Side-chain changes in a minibinder against an Enterococcus HicB-like antitoxin

Target, a HicB-like antitoxin domain-containing protein from Enterococcus: MLLYPAVFTQGECYITVTFPDIPSAITQGETQEEAFEIVQEVLGFALEDYEKHPKASDIVELQKQHPESTIAVIGIDMAVYNRKYHSKKTPLCSKITVKEVPKLL

Starting binder, a helical miniprotein of 82 residues: SPFEKLARVLEELEKEQKPGPRFIPYIQQQLEQVKEAGEYSELMERRMKRLLKHLEEHGDEKDRKLIPYVEVIIEIFDEMKQ

Predicted complex (target, then binder):
């Protein structure tokens, strides 16, 4: 289980979610509830680029830096994430098509 | 120029922000980094290709609207390698 603080900031049209420790993990939602529903997918997606996961920032310091934002700790289990997004969506038939025969020739 | 093409993709993505797909801010951030760096990034190309696969396999109706944009971005990166 990896834990990272997320900064939820209300904009004019969207709530923007950023992770100070993982800059590429950025998303948005129309509501705070929607933002919470999608953030774990975006965090997992961004973490796939890391061989060594960054150190998490201090929540107290982040809240001081973002007084108008909500700070929440987002947890992710990369094994659960990988099972959801990598192991169950590759049908066997899509790998064995007449169009891909040249790879074997 | 490839950078002018990327700037145009950014402009079009801004039109899609009502209500935006969850990965629009991710795409915008990656393109801004390439624009600021002024050069091709193998990391950014790898990220866009991973995103394309993710959207194709797991995207909902909103997210799948991004597929043409990500495909064009990858084509622009291929131009930059030359």
């Amino acid at each position: 289980m990896l834990l990272y603080p997320a900064v939820f900031t209300q904009g004019e049209c969207y709530i923007t979610v950023t992770f100070p420790d993982i800059p590429s993990a950025i998303t948005q939602g129309e509501t705070q509830e929607e933002a919470f529903e999608i953030v774990q997918e975006v965090l997992g997606f961004a973490l796939e680029d890391y061989e060594k996961h960054p150190k998490a920032s201090d929540i107290v310091e982040l809240q001081k830096q973002h007084p108008e934002s909500t700070i929440a700790v987002i947890g992710i289990d990369m094994a659960v994430y990988n099972r959801k997004y990598h192991s169950k969506k590759t049908p066997l038939c899509s790998k064995i098509t007449v169009k891909e025969v040249p790879k074997l020739l | 120029s490839p950078f002018e093409k990327l700037a145009r993709v950014l402009e079009e993505l801004e039109k899609e922000q009502k209500p935006g797909p969850r990965f629009i801010p991710y795409i915008q951030q990656q393109l801004e980094q390439v624009k600021e760096a002024g050069e091709y990034s193998e990391l950014m190309e790898r990220r866009m290709k991973r995103l394309l696969k993710h959207l194709e396999e797991h995207g909902d109706e909103k997210d799948r609207k991004l597929i043409p944009y990500v495909e064009v971005i990858i084509e622009i990166f291929d131009e930059m390698k030359q």

The site on the target has two neighbouring parts. A helix presents nonpolar Ile38, Val42 and Phe45 among acidic Glu41, Glu48 and Asp49, with Tyr85 nearby. Beside it, a strand carries Ile26, Thr27 and Gln28, bordered by the loop residues Tyr14, Pro23, Ser24 and Glu30.

All structures and shifts in binding described here are computed, and none has been checked by experiment. Each variant alters the binder, starting from the baseline, the best design up to that point.

1. The change p.Tyr26Phe removes the hydroxyl from a ring in binder helix 2 that rests against target Ser24 and Phe45. Computed binding goes up, and this variant becomes the baseline. Phe26 keeps the same partners, while binder Gln29 loses contact with target Ile26. The hydroxyl has no evident hydrogen-bond partner on the target, so removing it probably lowers the cost of taking the ring out of water.

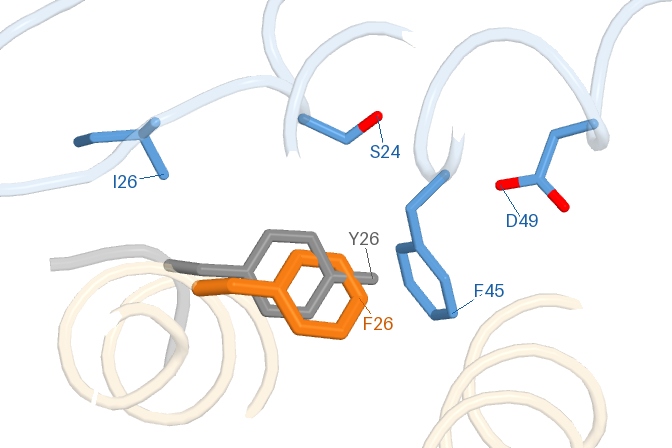
Binder p.Tyr26Phe is shown with the old side chain in gray, the new one in orange, and target Ser24, Ile26, Phe45 and Asp49 in blue. The close-ups each come from a single predicted structure, whose polar contacts are dashed; the text counts only contacts that most of the models share.

2. This variant combines p.Arg8Lys in helix 1 with p.Glu71Arg in helix 4. Binder Arg8 hydrogen-bonds to the backbone of target Lys103, whereas Glu71 has no stable partner on the target. Predicted binding is essentially unchanged, so the baseline stays. Neither new residue holds a target contact, which suggests that the Arg8 bond contributes little.

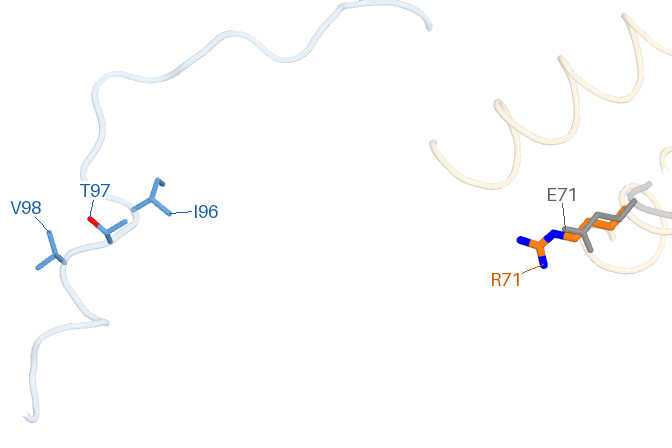
The change p.Glu71Arg is drawn with target Ile96, Thr97 and Val98.

3. Here p.Pro25Arg accompanies p.Arg50Trp. Binder Pro25, in helix 2, lies on the target strand from Ile26 to Gln28. Binder Arg50, in helix 3, leans on target Phe45 and Glu48, hydrogen-bonds to the Phe45 backbone, and forms salt bridges with Glu48 and Asp49. The predicted loss is large, and both changes are dropped. No reliable bound arrangement emerges, so the new contacts are unknown. Lost charge pairing and crowding at the strand are both plausible causes.

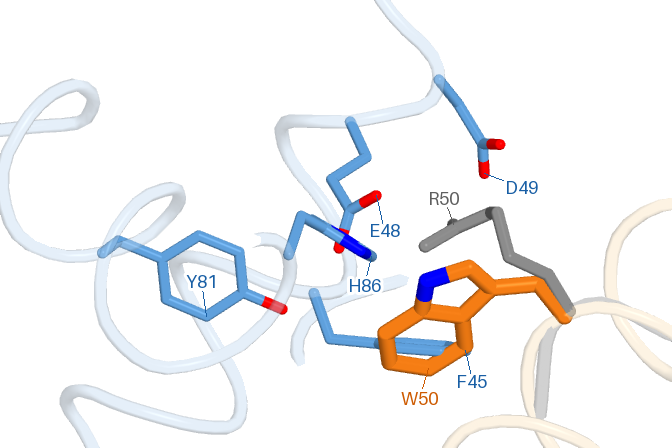
The change p.Arg50Trp is overlaid on the baseline pose near target Phe45, Glu48 and Asp49.

4. The changes are p.Arg22Lys and p.Pro25Leu. Arg22, in a binder loop, hydrogen-bonds through its backbone to target Thr27, touches Ile38 and Val42, and lies against Glu41 in a salt bridge; binder Pro25 covers the strand. The pair is expected to enhance affinity and is carried forward. Lys22 retains all but the Val42 contact, and Leu25 meets the same strand residues. Binder Pro19 now reaches target Gln28, and binder Phe23 reaches target Glu41. Leucine may cover the strand more fully, although the two changes cannot be credited separately.

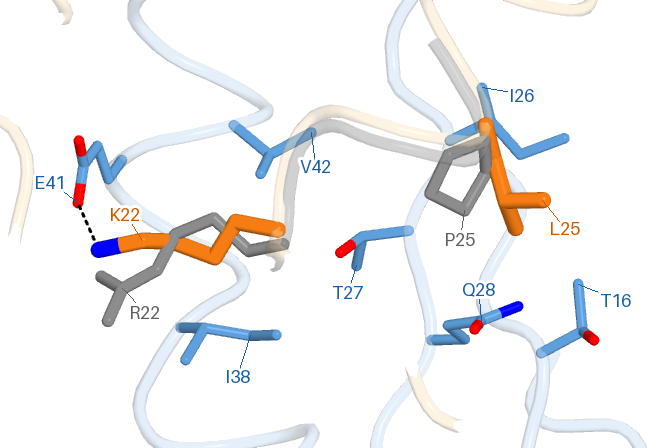
The changes p.Arg22Lys and p.Pro25Leu appear with target Ile26, Thr27, Gln28, Ile38, Glu41 and Val42.

5. Next, p.Gln29Arg is paired with p.Arg50Lys. Binder Gln29, in helix 2, hydrogen-bonds to the backbone of target Pro23, and Arg50 engages target Phe45, Glu48 and Asp49. Computed binding goes down, leaving the baseline in place. Arg29 keeps its bond and adds contact with target Ile26, while Lys50 keeps the salt bridges but loses the bond to the Phe45 backbone. From this variant alone, either change could be responsible.

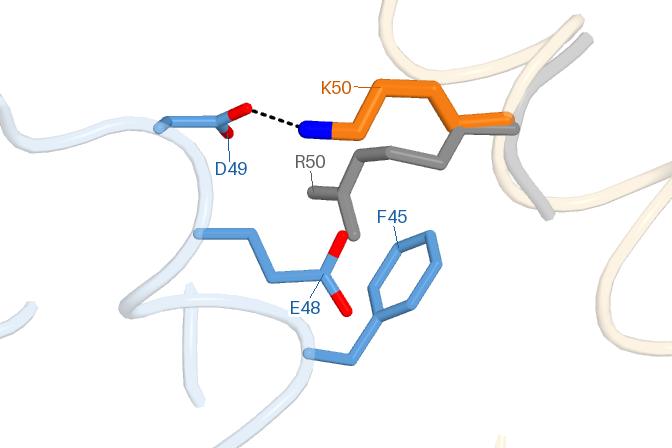
The change p.Arg50Lys is shown beside target Phe45, Glu48 and Asp49.

6. This variant carries p.Pro19Gln and p.Met44Ala. Pro19, at the end of binder helix 1, touches target Tyr14, Gln28 and Glu30; Met44, in helix 3, makes no lasting target contact. There is a predicted gain, and both changes enter the baseline. Gln19 only grazes Tyr14, but the binder repositions, forming hydrogen bonds from its Gln17 to target Gln28 and from its Lys18 backbone to target Tyr14. Removing proline's constraint may let this stretch settle against the target, though an indirect effect of Ala44 remains possible.

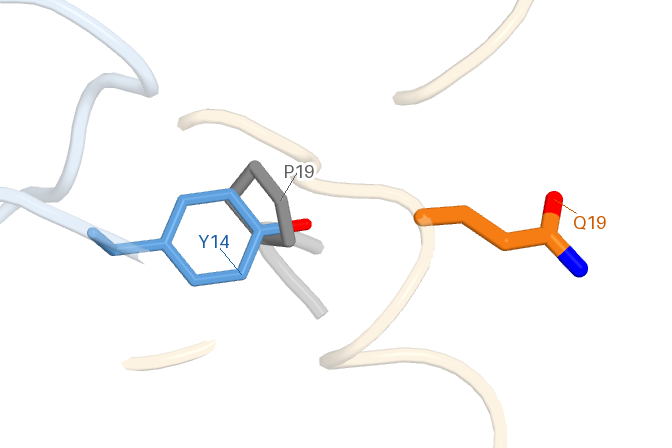
The change p.Pro19Gln appears near target Tyr14, with the old binder superimposed on the new pose.

7. The changes p.Gln17Arg and p.Lys18Asn alter that same stretch, where Gln17 bonds to target Gln28 through backbone and side chain, and the Lys18 backbone bonds to target Tyr14. Computed binding holds about level, and neither change is kept. Arg17 reproduces the bonds to Gln28, while Asn18 only brushes Tyr14. Position 17 apparently accepts another long polar side chain.

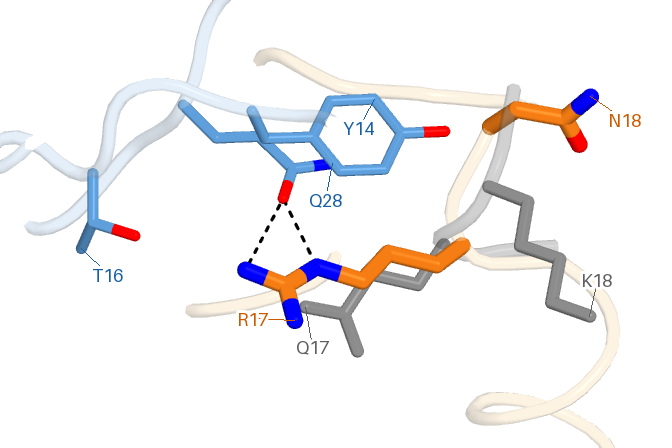
The changes p.Gln17Arg and p.Lys18Asn appear with target Tyr14, Thr16 and Gln28, the old binder overlaid on the new pose.

8. The single change p.Lys22Glu reverses the charge of the loop residue that lies along target Ile38 and pairs with Glu41. The variant is predicted to bind far worse and is set aside. Glu22 still contacts target Thr27 and Ile38, but now puts a negative charge beside Glu41. Elsewhere, binder Gln17 loses its backbone bond to target Gln28, and binder Gln29 gains contact with target Ile26. Repulsion in place of a salt bridge is the likely main cause.

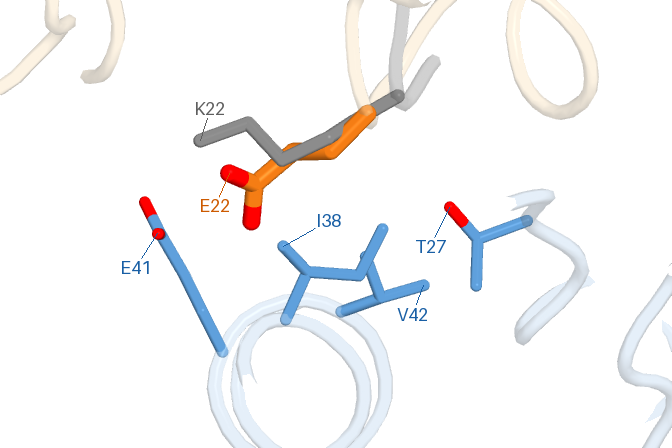
The change p.Lys22Glu is drawn among target Thr27, Ile38, Glu41 and Val42.

9. With p.Gln29Leu and p.Arg50Leu, leucines replace the hydrogen-bond donor to target Pro23 and the salt-bridge partner of target Glu48 and Asp49. Computed binding goes down sharply, and the baseline stands. Leu29 touches target Ser24, and Leu50 touches target Phe45, Glu48, Tyr85 and Leu92. The binder moves, bringing its Pro21 onto target Tyr14 and Gln28 while its Gln17 and Lys18 lose their hydrogen bonds. The new packing seems a poor substitute for the lost polar interactions.

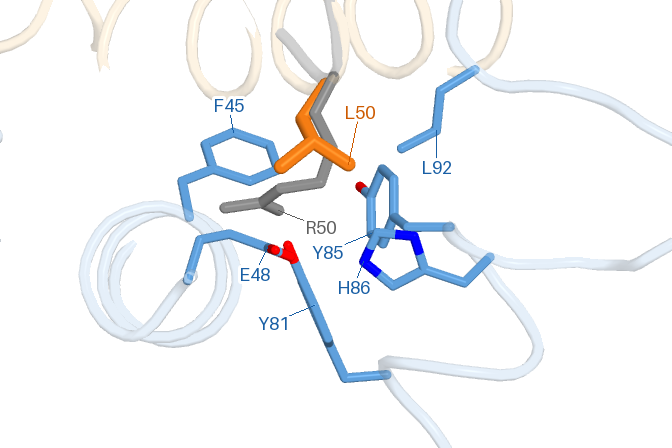
The change p.Arg50Leu appears with target Phe45, Glu48, Tyr85 and Leu92, the old binder overlaid on the new pose.

10. This variant joins p.Phe23Pro to p.Arg50Met. Phe23, in binder helix 2, sits against target Glu41, Val42 and Phe45, and Arg50 pairs with the acids farther along that target helix. The combination is expected to reduce affinity greatly and is discarded. The binder cannot be placed with confidence. Proline removes an aromatic surface and a backbone NH, while methionine removes a charge, and either could matter.

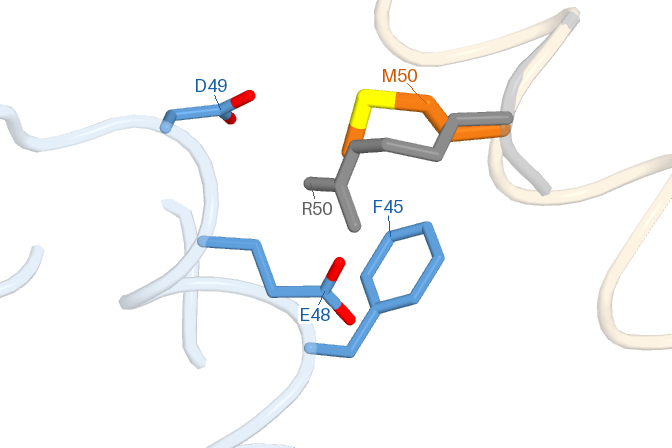
The change p.Arg50Met is overlaid on the baseline pose beside target Phe45, Glu48 and Asp49.

11. The change p.Leu51Phe enlarges a helix 3 residue that touches target Phe45. A predicted loss follows, so leucine stays. Phe51 still meets Phe45, and binder Arg47 gains packing against target Asp49. These contacts do not explain the loss; perhaps the rigid ring fits the available space less well.

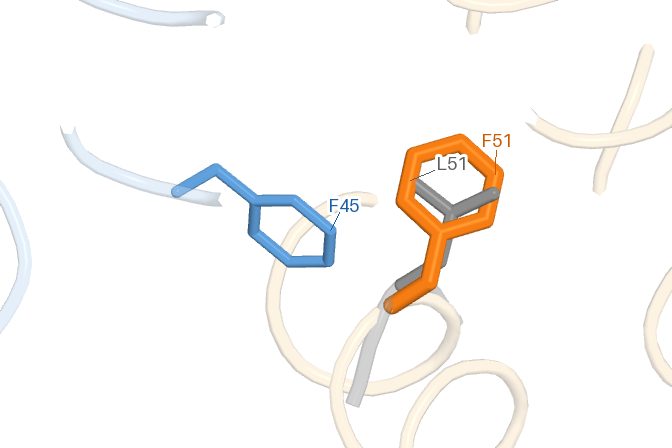
The change p.Leu51Phe is shown next to target Phe45.

12. Here p.Leu25Gln and p.Arg50Tyr replace the leucine on the target strand and the arginine at target Glu48 and Asp49. Predicted binding is much worse, and neither change is retained. No dependable pose is available to interpret. On chemical grounds, glutamine offers the strand a less hydrophobic surface, and tyrosine cannot supply the salt bridges.

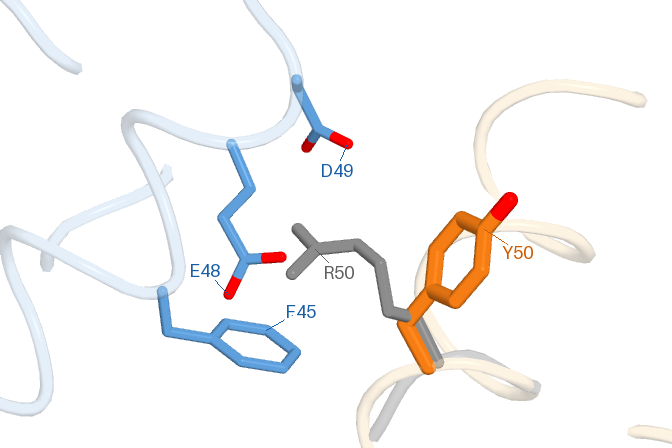
The change p.Arg50Tyr is overlaid on the baseline pose with target Phe45, Glu48 and Asp49.

13. The change p.Lys18Met removes the charge from a helix 1 residue whose backbone bonds to target Tyr14. Expected affinity hardly moves, and the baseline keeps lysine. Met18 makes the same bond, probably because a main-chain interaction depends little on which of these side chains is attached.

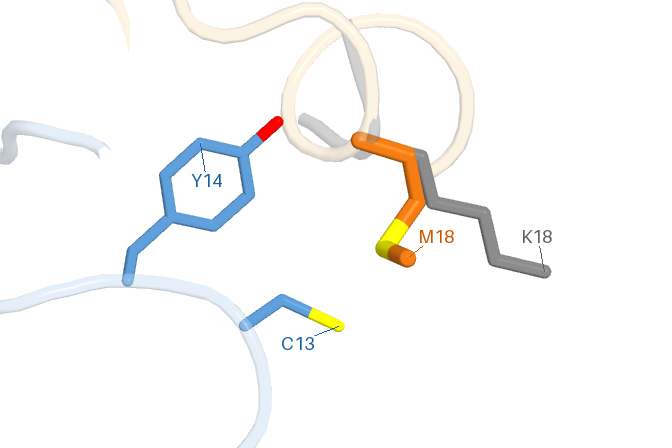
The change p.Lys18Met is drawn with target Cys13 and Tyr14.

14. With p.Leu25Val, a shorter side chain replaces the leucine lying across target Ile26, Thr27 and Gln28. This variant is predicted to bind worse and is not adopted. Val25 touches the same residues, but the binder shifts: its Val9 meets target Leu104, its Gln17 presses on Gln28, and its Asp63 approaches the like-charged target Glu41. Valine's shorter reach and lower helix propensity may account for the loss.

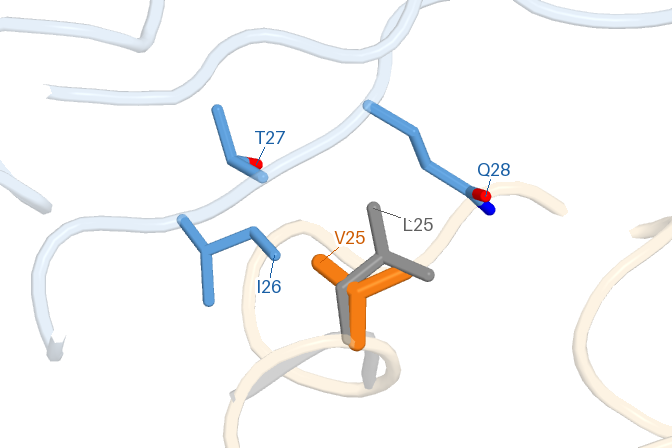
The change p.Leu25Val appears with target Ile26, Thr27 and Gln28, the old binder overlaid on the new pose.

15. Now p.Arg50Lys is made alone, at the residue engaging target Phe45, Glu48 and Asp49. Computed binding is about the same, and arginine remains in the baseline. Lys50 gives up packing on Glu48 but preserves the salt bridges and, this time, the bond to the Phe45 backbone. Either positive side chain seems to serve. This points toward p.Gln29Arg as the liability in variant 5, although the baseline there is different.

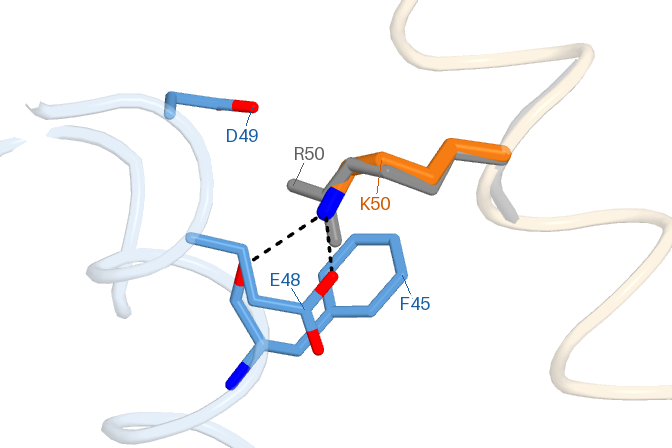
The change p.Arg50Lys is drawn with target Phe45, Glu48 and Asp49.

16. This variant combines p.Pro21Ser and p.Arg47Tyr. Pro21, in the binder loop, only skims target Gln28, while Arg47, in helix 3, forms a salt bridge with target Asp49. The pair is expected to reduce affinity and is left behind. Ser21 remains marginal, and Tyr47 hydrogen-bonds to target Ser24 and rests on Asp49. Binder Lys22 gains contact with target Val42, and binder Asp63 nears target Glu41. Poorer charge matching may outweigh the new contacts, though a looser loop could also contribute.

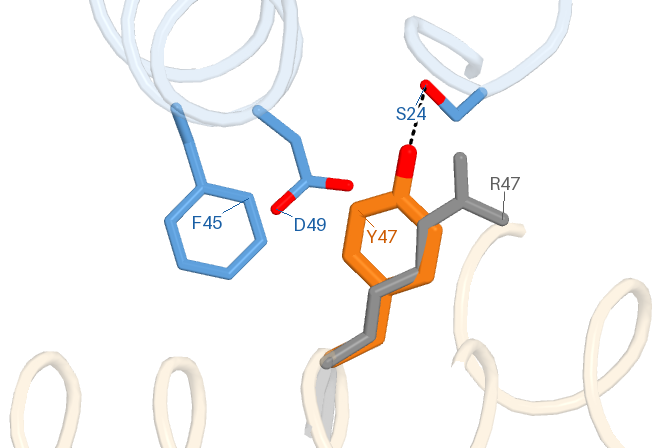
The change p.Arg47Tyr appears with target Ser24, Phe45 and Asp49, the old binder overlaid on the new pose.

17. The changes are p.Gln19Ile and p.His54Tyr. Binder Gln19 lightly contacts target Tyr14, and His54, in helix 3, hydrogen-bonds to target Glu41 while nestling against Glu41, Phe45 and Tyr85. Computed binding goes down, so the baseline is retained. Both new residues keep those contacts, but the binder shifts. Its Gln17 loses the bonds to target Gln28 and its Phe23 leaves Glu41, while its Lys5, Val9 and Lys22 reach target Leu105, Leu104 and Val42, respectively. The larger ring may displace the binder, or Ile19 may disturb the end of helix 1.

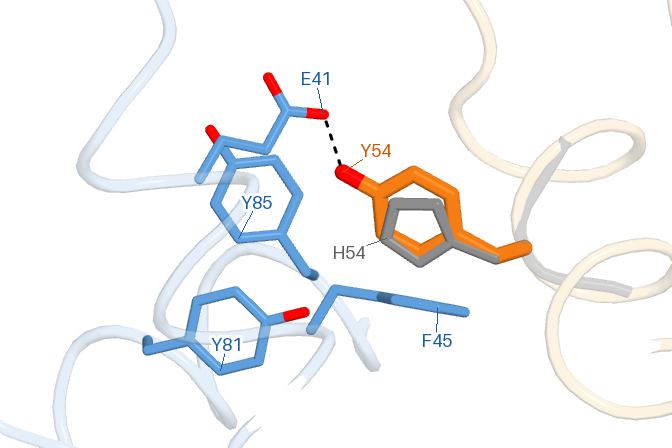
The change p.His54Tyr appears with target Glu41, Phe45, Tyr81 and Tyr85, the old binder overlaid on the new pose.

The best design overall is variant 6, which carries p.Pro19Gln, p.Arg22Lys, p.Pro25Leu, p.Tyr26Phe and p.Met44Ala and is predicted to bind far better than the start.

Final sequence: SPFEKLARVLEELEKEQKQGPKFILFIQQQLEQVKEAGEYSELAERRMKRLLKHLEEHGDEKDRKLIPYVEVIIEIFDEMKQ

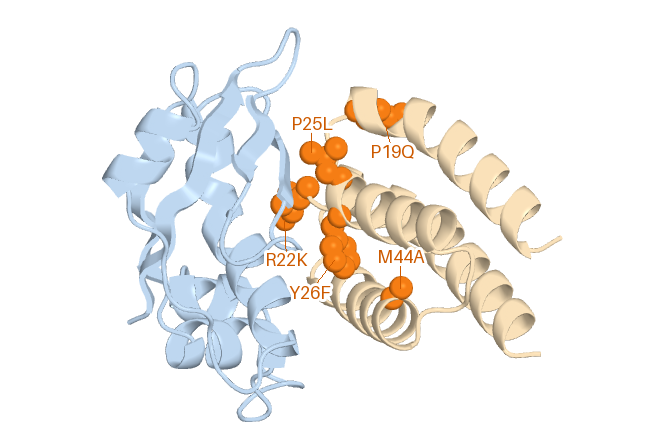
The whole final complex shows the target in pale blue and the binder in pale orange, with side chains that differ from the start as orange spheres.

Against this target, the predictions favor a nonpolar centre flanked by positive charges. Binder Phe23, Phe26 and Leu51 gather around target Phe45, with phenylalanine preferred to tyrosine at 26 and leucine to phenylalanine at 51. At binder position 25, leucine suits the target strand better than valine. The target's acids are met by binder Lys22 at Glu41, Arg47 at Asp49, arginine or lysine at 50 for Glu48 and Asp49, and the untested Lys62 at Glu30.

Hydrogen bonds complete the modelled interface. Binder residues 17, 18 and 20 meet target Gln28 and Tyr14 largely through their backbones, and 17 and 18 tolerate the replacements tried. Binder Gln29 bonds to target Pro23, His54 to Glu41, and His58 to Tyr85. The predictions argue most directly against an acid at binder position 22. They also disfavor every variant lacking a positive charge at 47 or 50, or replacing Phe23, Gln29 or His54, though each of those carries a second change that may share the blame.